Designing a minibinder against a CdiI immunity protein

The target was a CdiI immunity protein domain-containing protein from Enterobacterales.

Target sequence: MIEIVSGARILRLSPFERENTPDTPEYDWINTYIEYQLPELKTQFQASFTAGELADLKSDLSAMYQCLLDETDHQDIVFESMENQLNIHFINILHGSVAIELTLRPENSAESVIVKDSFGIDQSYFPALLSGLDEMIHWGK

Starting minibinder sequence: MTRAEVYARADELLEAYQNQGMTAKDAMKQLYKLLKDNGWTSDEISEGMDAMWNAQAEHKKLMAAQ

Backbone model:
Amino acid sequence: MIEIVSGARILRLSPFERENTPDTPEYDWINTYIEYQLPELKTQFQASFTAGELADLKSDLSAMYQCLLDETDHQDIVFESMENQLNIHFINILHGSVAIELTLRPENSAESVIVKDSFGIDQSYFPALLSGLDEMIHWGK
Amino acid sequence: MTRAEVYARADELLEAYQNQGMTAKDAMKQLYKLLKDNGWTSDEISEGMDAMWNAQAEHKKLMAAQ
Repeated sequence: MIEIVSGARILRLSPFERENTPDTPEYDWINTYIEYQLPELKTQFQASFTAGELADLKSDLSAMYQCLLDETDHQDIVFESMENQLNIHFINILHGSVAIELTLRPENSAESVIVKDSFGIDQSYFPALLSGLDEMIHWGK
Repeated sequence: MTRAEVYARADELLEAYQNQGMTAKDAMKQLYKLLKDNGWTSDEISEGMDAMWNAQAEHKKLMAAQ
């Protein structure tokens, strides 16, 4: 499970099922509940991620975390899920801050509601974020 | 099928994904089944699915730049 709490904002990703792709485990599908909450809005829907795309995100965020600890720059990270339901941009800002640009699309269709928001995190969020990604990548193995 | 016929069928599938609202999960599962049913090895399936999906991702980027 991944949980990000920034002020009154809560983003939660809760894996619940794995659909195996024999021979190509990077294309295993991790079915996930997504919750996003703030005082004005609550949304909740199901999404699917490949183990491979989550592993790539974890690798990129591990590198960013090391750069934050070393006080060096890292390029922005752009995660756009294969189903286009979760887009997260991680933008490195001075003094160990990271801006998050979030786009949620509950449905894979042109008619989907789109939720866009922004919030901040810092390097102290990364251990739990990386651990949560690792749990999702290995969910149901 | 021959290798050429498998690639042609995969291209048709990915075009259907781009044009017909098929989910990425459904498209990838059908690609896997196509390769598996035609006797591709595990390494060939892994490389083939990566290559076919990367080609689709490049097409998507090209269309977004229009």

All structures and binding effects described here were predicted by computation, not measured.

The first design carried M28F/A57L. Taken together, these mutations were predicted to make binding far tighter than in the starting design. In the binder's second helix, M28 had rested against target Y27 and W29, whereas phenylalanine lay against Y27 and M82. Position 57, in the third helix, made no steady contact as either alanine or leucine, and binder K60 gained a salt bridge to target E80. Neither mutation could be credited separately. The double mutant became the incumbent, the best design so far and the base for further changes.

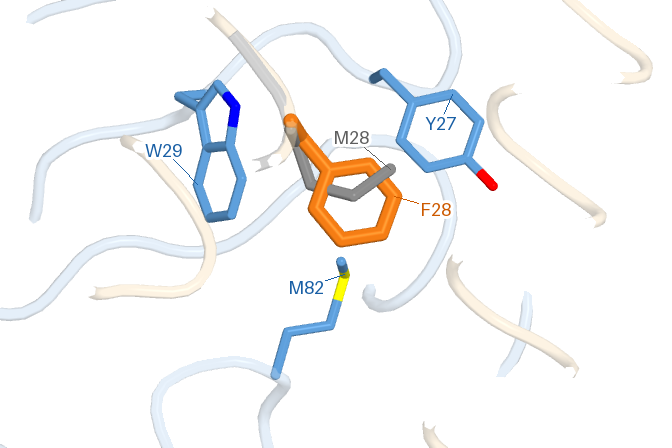
M28F beside target Y27, W29 and M82, with the old side chain in gray, the new one in orange and the target residues in blue. Throughout, dashed lines are the polar contacts of just the one model drawn; the text follows the consensus of the predictions, so the two can differ.

Relative to the incumbent, Q56L strengthened the predicted association with the target. The glutamine, in the third helix, had made no lasting contact, but leucine settled against target M82. Nearby, binder F28 shifted from target M82 to W29, and binder K60 lost its salt bridge. Pairing leucine with a methionine side chain plausibly buried enough nonpolar surface to outweigh the losses. Q56L was carried forward.

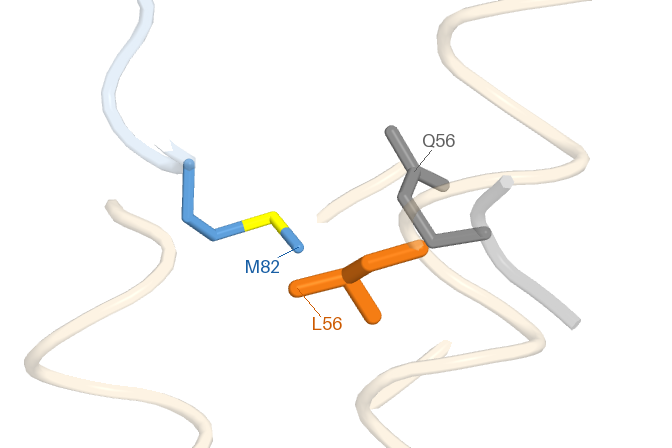
Q56L shown with target M82.

The computed binding outlook for S46G was neutral. This third-helix serine only grazed target T24 and E26, and glycine kept a marginal contact with T24. There was apparently little at the interface to lose by removing the side chain. The incumbent kept S46.

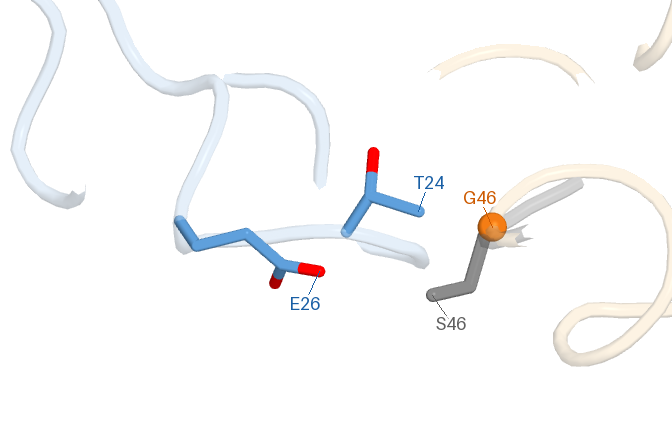
S46G shown with target T24 and E26.

Taken alone, F28M, which restored the original methionine, was predicted to bind the target more tightly than the incumbent. Both side chains lay against target Y27 and W29, but with methionine present, binder W53 also reached target W29 and binder Y32 gained a hydrogen bond to the backbone of target D23. Some contacts made by binder K25 and M49 were lost. The flexible methionine may have let its neighbors fit better around the target's aromatic rings. The result also suggested that A57L had driven the first gain, although it was never tested by itself. The new incumbent carried Q56L/A57L.

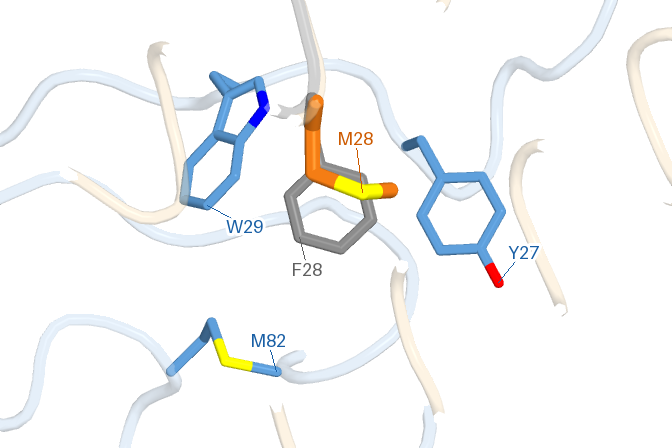
F28M shown with target Y27, W29 and M82.

Compared with this incumbent, K25V weakened the modelled association. From the second helix, K25 had formed a salt bridge with target E19, made hydrogen bonds to N31 and S48, and lain along W29. Valine still touched target W29, kept the backbone hydrogen bond to E83 and added packing there, but the polar side-chain contacts disappeared. A short hydrocarbon seemed a poor substitute for a long chain with a charged tip, and K25 stayed.

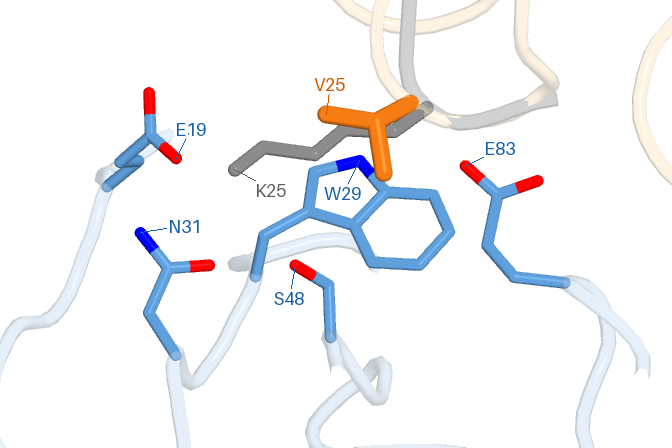
K25V shown with target E19, W29, N31, S48 and E83.

For K25R/K36Y, both in the second helix, the predicted outlook was essentially unchanged. Arginine preserved the salt bridge to target E19, the packing on W29 and the backbone bond to E83, though not the hydrogen bonds to N31 and S48. Tyrosine replaced the salt bridge between binder K36 and target D23 with a glancing contact. A long, positive side chain at position 25 may have been sufficient, but opposing effects of the two mutations could not be excluded. Neither was kept.

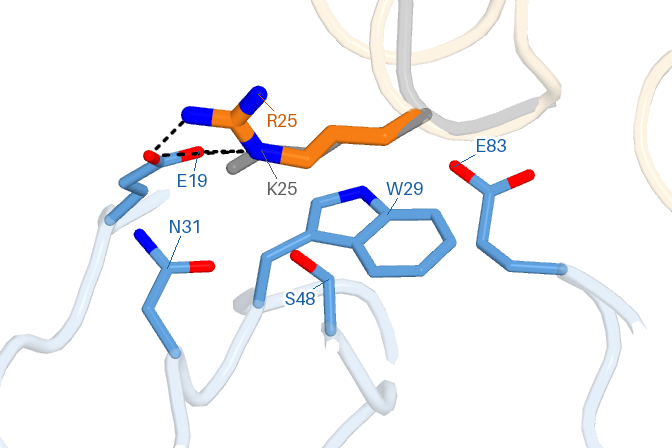
K25R shown with target E19, W29, N31, S48 and E83.

As a pair, A24V/K60R was expected to bind less tightly than the incumbent. In the second helix, A24 had sat against target M82 with a backbone hydrogen bond to E83. Valine kept these and added packing on target W29 and E83, while arginine, in the third helix, extended the lysine's hydrogen bonding from the backbone of target S81 and M82 to that of E80. However, binder Y32, W53 and L56 lost contacts with target D23, W29 and M82, respectively. The larger residues may have displaced the rest of the interface, though neither could be blamed alone. Both were dropped.

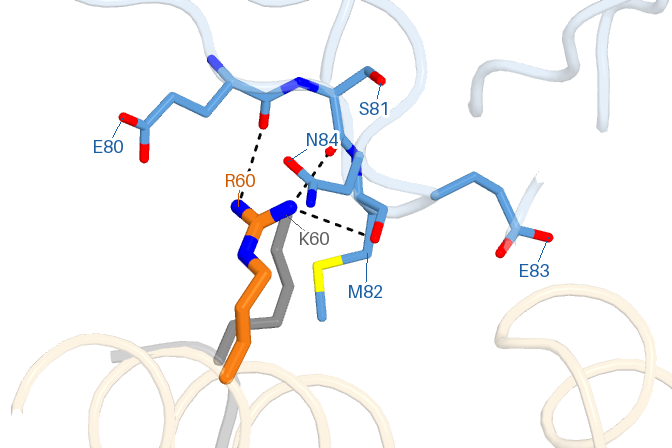
K60R shown with target E80, S81, M82, E83 and N84.

Relative to the incumbent, I45L did not appreciably alter the predicted association. The third-helix isoleucine had packed against target D23, whereas leucine only brushed D23 and T24. Contact between a hydrocarbon and this polar loop was probably worth little, so loosening it carried no evident cost. I45 was retained.

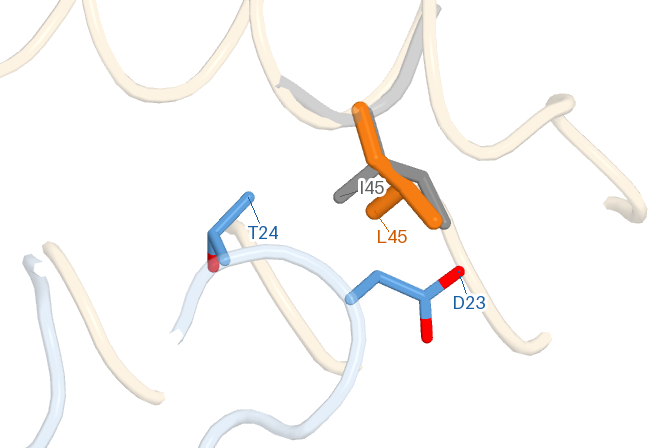
I45L shown with target D23 and T24.

The modelled binding outlook for Y32A/L56F was neutral. In the second helix, Y32 had covered target T21, P22 and D23 and hydrogen-bonded to both the side chain and backbone of D23. Alanine touched only P22. Phenylalanine at binder position 56 stayed on target M82, while binder K36 gained contact with target P22 and binder W53 lost contact with target W29. Either the tyrosine mattered less than its contacts implied, or the phenylalanine compensated for its removal. The incumbent stood.

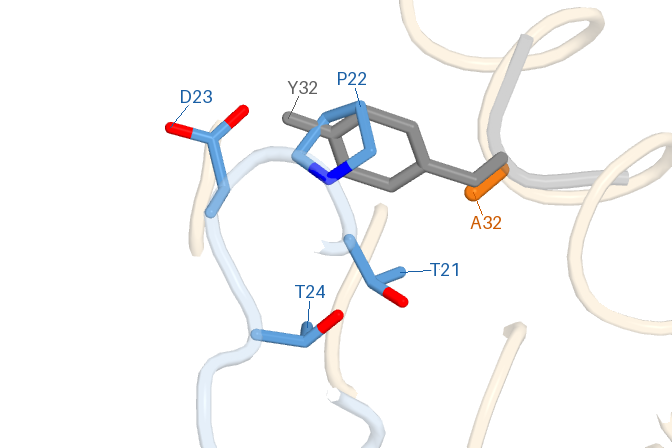
Y32A shown with target T21, P22, D23 and T24.

On its own, the K29M variant was predicted to bind about as tightly as the incumbent. The second-helix lysine had formed a salt bridge with target E19, and methionine instead lay against target E19, T21 and W29. Broader packing may have offset the lost charge pair, especially as binder K25 still supplied target E19 with a positive partner. The mutation was not adopted.

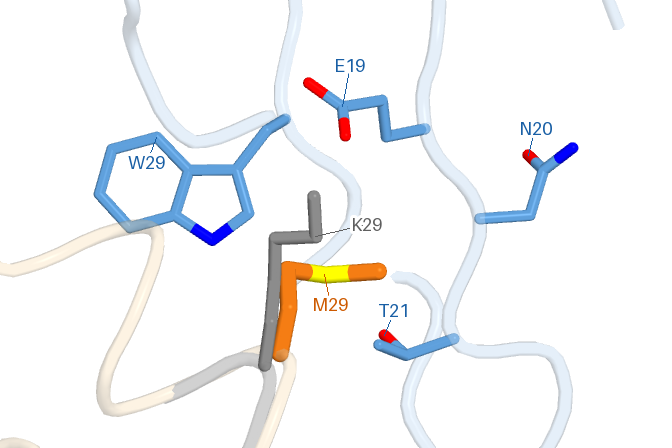
K29M shown with target E19, N20, T21 and W29.

Against the incumbent, A24F greatly weakened the computed association. Phenylalanine still touched target M82, but the backbone hydrogen bond to E83 was gone. Farther away, binder W53 lost its packing on target W29 and E53, and binder Y32 lost its bond to the backbone of target D23. A large, rigid ring at a point of close backbone approach probably pushed the partners out of alignment. A24 was kept.

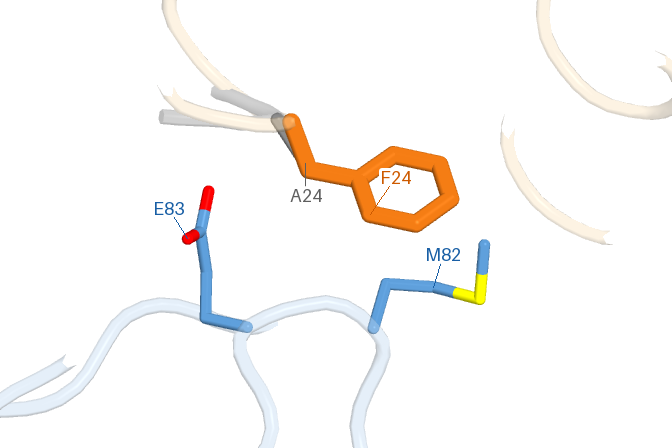
A24F shown with target M82 and E83.

For L57I, the predicted effect on binding was neutral. Although L57 had made no steady contact when first introduced, it lay against target M82 in the incumbent, and isoleucine did the same. The contact appeared insensitive to where the side chain branched, and leucine remained.

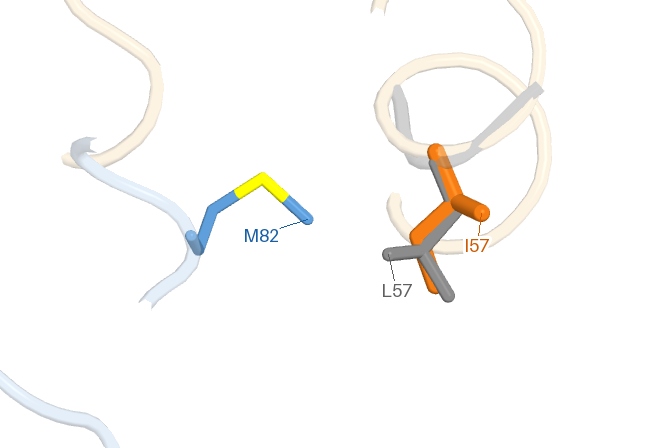
L57I shown with target M82.

Taken alone, the A24H variant was expected to bind less tightly than the incumbent. Histidine kept alanine's contacts and added packing on target E83, along with hydrogen bonds to E83 and the backbone of M82. Meanwhile, binder W53 lost contact with target E53, and the packing of binder K60 moved from target M82 to N84. As with phenylalanine, accommodating a ring seemed to disturb other parts of the interface, this time even with the backbone bond intact. The design was set aside.

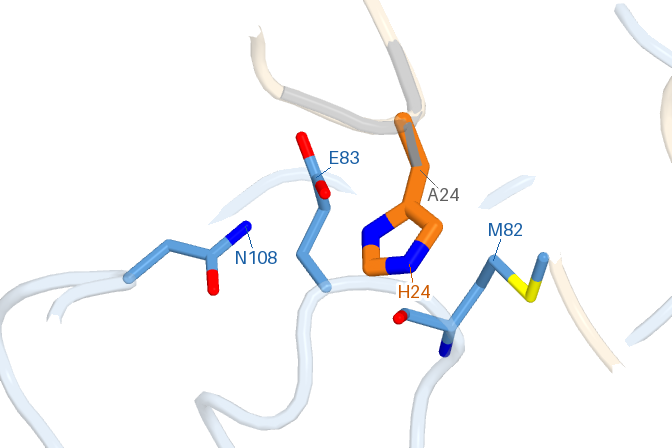
A24H shown with target M82, E83 and N108.

Relative to the incumbent, L57K left the modelled association about the same. Lysine rested against target M82 as leucine had, presumably using its hydrocarbon stem while its charge faced solvent. Together with L57I, this suggested that reaching the methionine mattered more than the exact side chain. L57 was again retained.

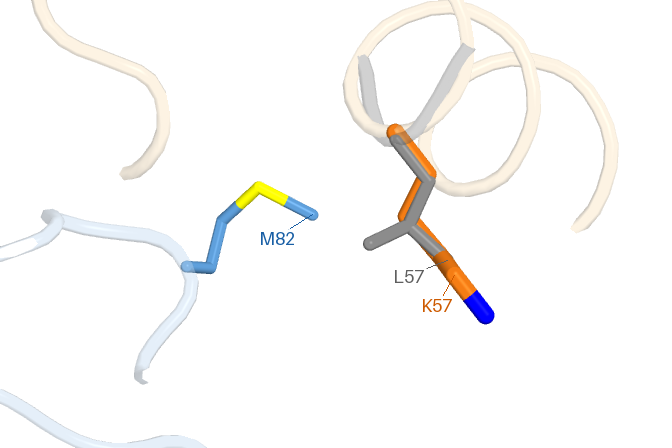
L57K shown with target M82.

The predicted binding outlook for K25T was negative. Threonine maintained the packing on target W29 and the backbone bond to E83, and made a further hydrogen bond to E83. It did not reach target E19, N31 or S48, and binder W53 came away from target W29. With valine also unfavorable and arginine tolerated in a double mutant, the likely requirement was length and positive charge, which a short polar residue could not meet. K25 stayed.

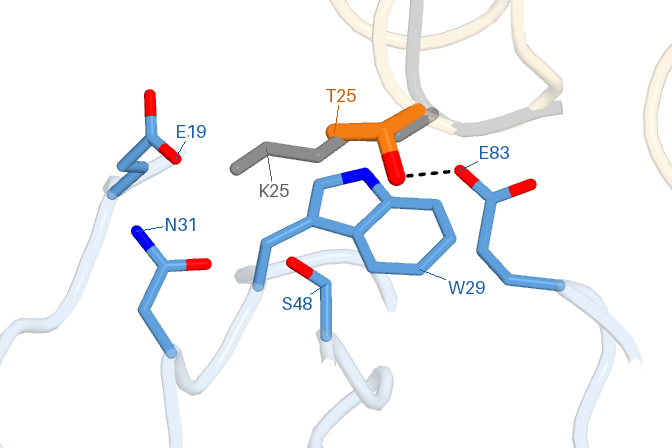
K25T shown with target E19, W29, N31, S48 and E83.

By itself, the I45T variant was computed to bind about as tightly as the incumbent. The smaller, more polar threonine gave up isoleucine's packing on target D23 and only skimmed D23 and T24, while binder K36 gained packing on that aspartate. Like I45L, this pointed to an undemanding position. The incumbent was unchanged.

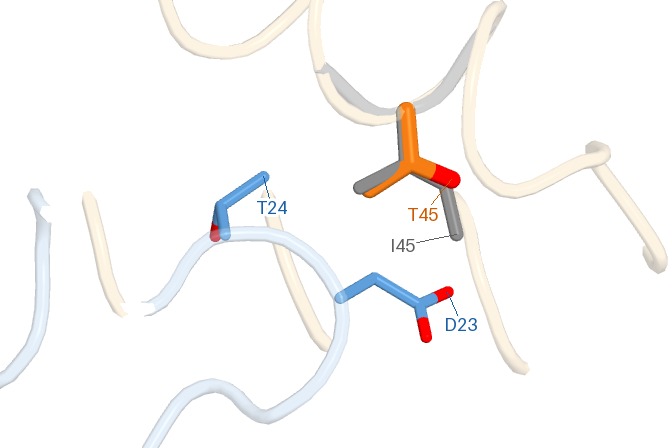
I45T shown with target D23 and T24.

Compared with the incumbent, A24E made little difference to the predicted association. Glutamate kept the contact with target M82 and the backbone bond to E83, and reached N108 with a hydrogen bond. It also brought its negative charge close to target E83, and binder W53 and K60 lost some contacts. Gains and losses may have balanced, with the flexible chain finding room more easily than a ring had. Alanine was retained.

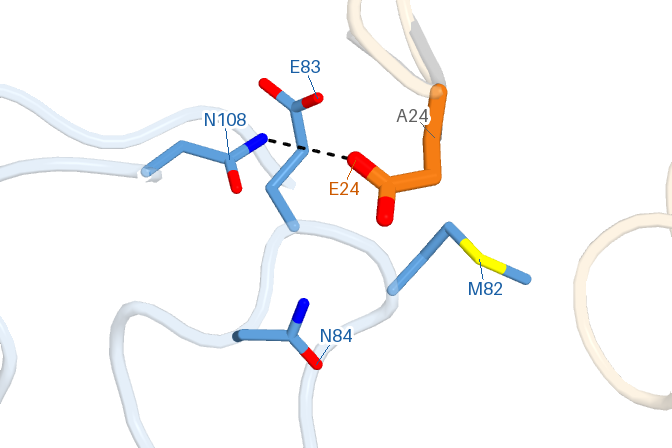
A24E shown with target M82, E83, N84 and N108.

The computed outlook for D50F was neutral. The third-helix aspartate had packed against target Y27 and hydrogen-bonded to it, but also lay near the like charge of target E26. Phenylalanine made only faint contact with Y27. Relief of the repulsion may have cancelled the loss of the hydrogen bond and packing, and the mutation was not kept.

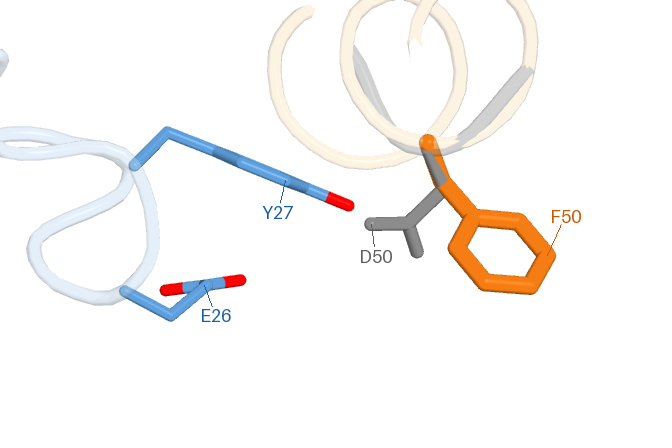
D50F shown with target E26 and Y27.

The best design overall was therefore the Q56L/A57L variant obtained when M28 was restored. It was predicted to bind far more tightly than the starting design, and its interface was modelled with confidence.

Final minibinder sequence: MTRAEVYARADELLEAYQNQGMTAKDAMKQLYKLLKDNGWTSDEISEGMDAMWNALLEHKKLMAAQ

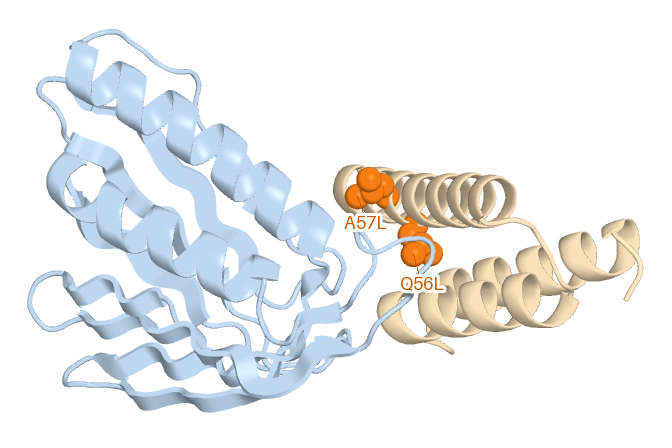
The final complex, with the target in pale blue, the binder in pale orange and the side chains changed by Q56L/A57L as orange spheres.

The predictions favored a binder that surrounded target M82 with nonpolar surface from its third helix. Leucine was preferred to glutamine at binder position 56, while leucine, isoleucine and lysine served about equally at 57. Beside this patch, binder M28 and W53 covered target Y27 and W29. Methionine was preferred to phenylalanine at position 28, and W53, though never mutated, lost contacts in most of the designs predicted to bind more weakly. Binder position 25 called for a long, positive side chain, with lysine reaching target E19, N31 and S48. Position 24 was well served by alanine, with its backbone bond to target E83, and also tolerated glutamate.

The mutations tried at binder positions 29, 45, 46 and 50 made little predicted difference, as did those at 32 and 36, which were tested only alongside other changes. What the predictions favored avoiding was a short, uncharged residue at position 25 or a ring at position 24 or 28, with A24V/K60R also unfavorable as a pair.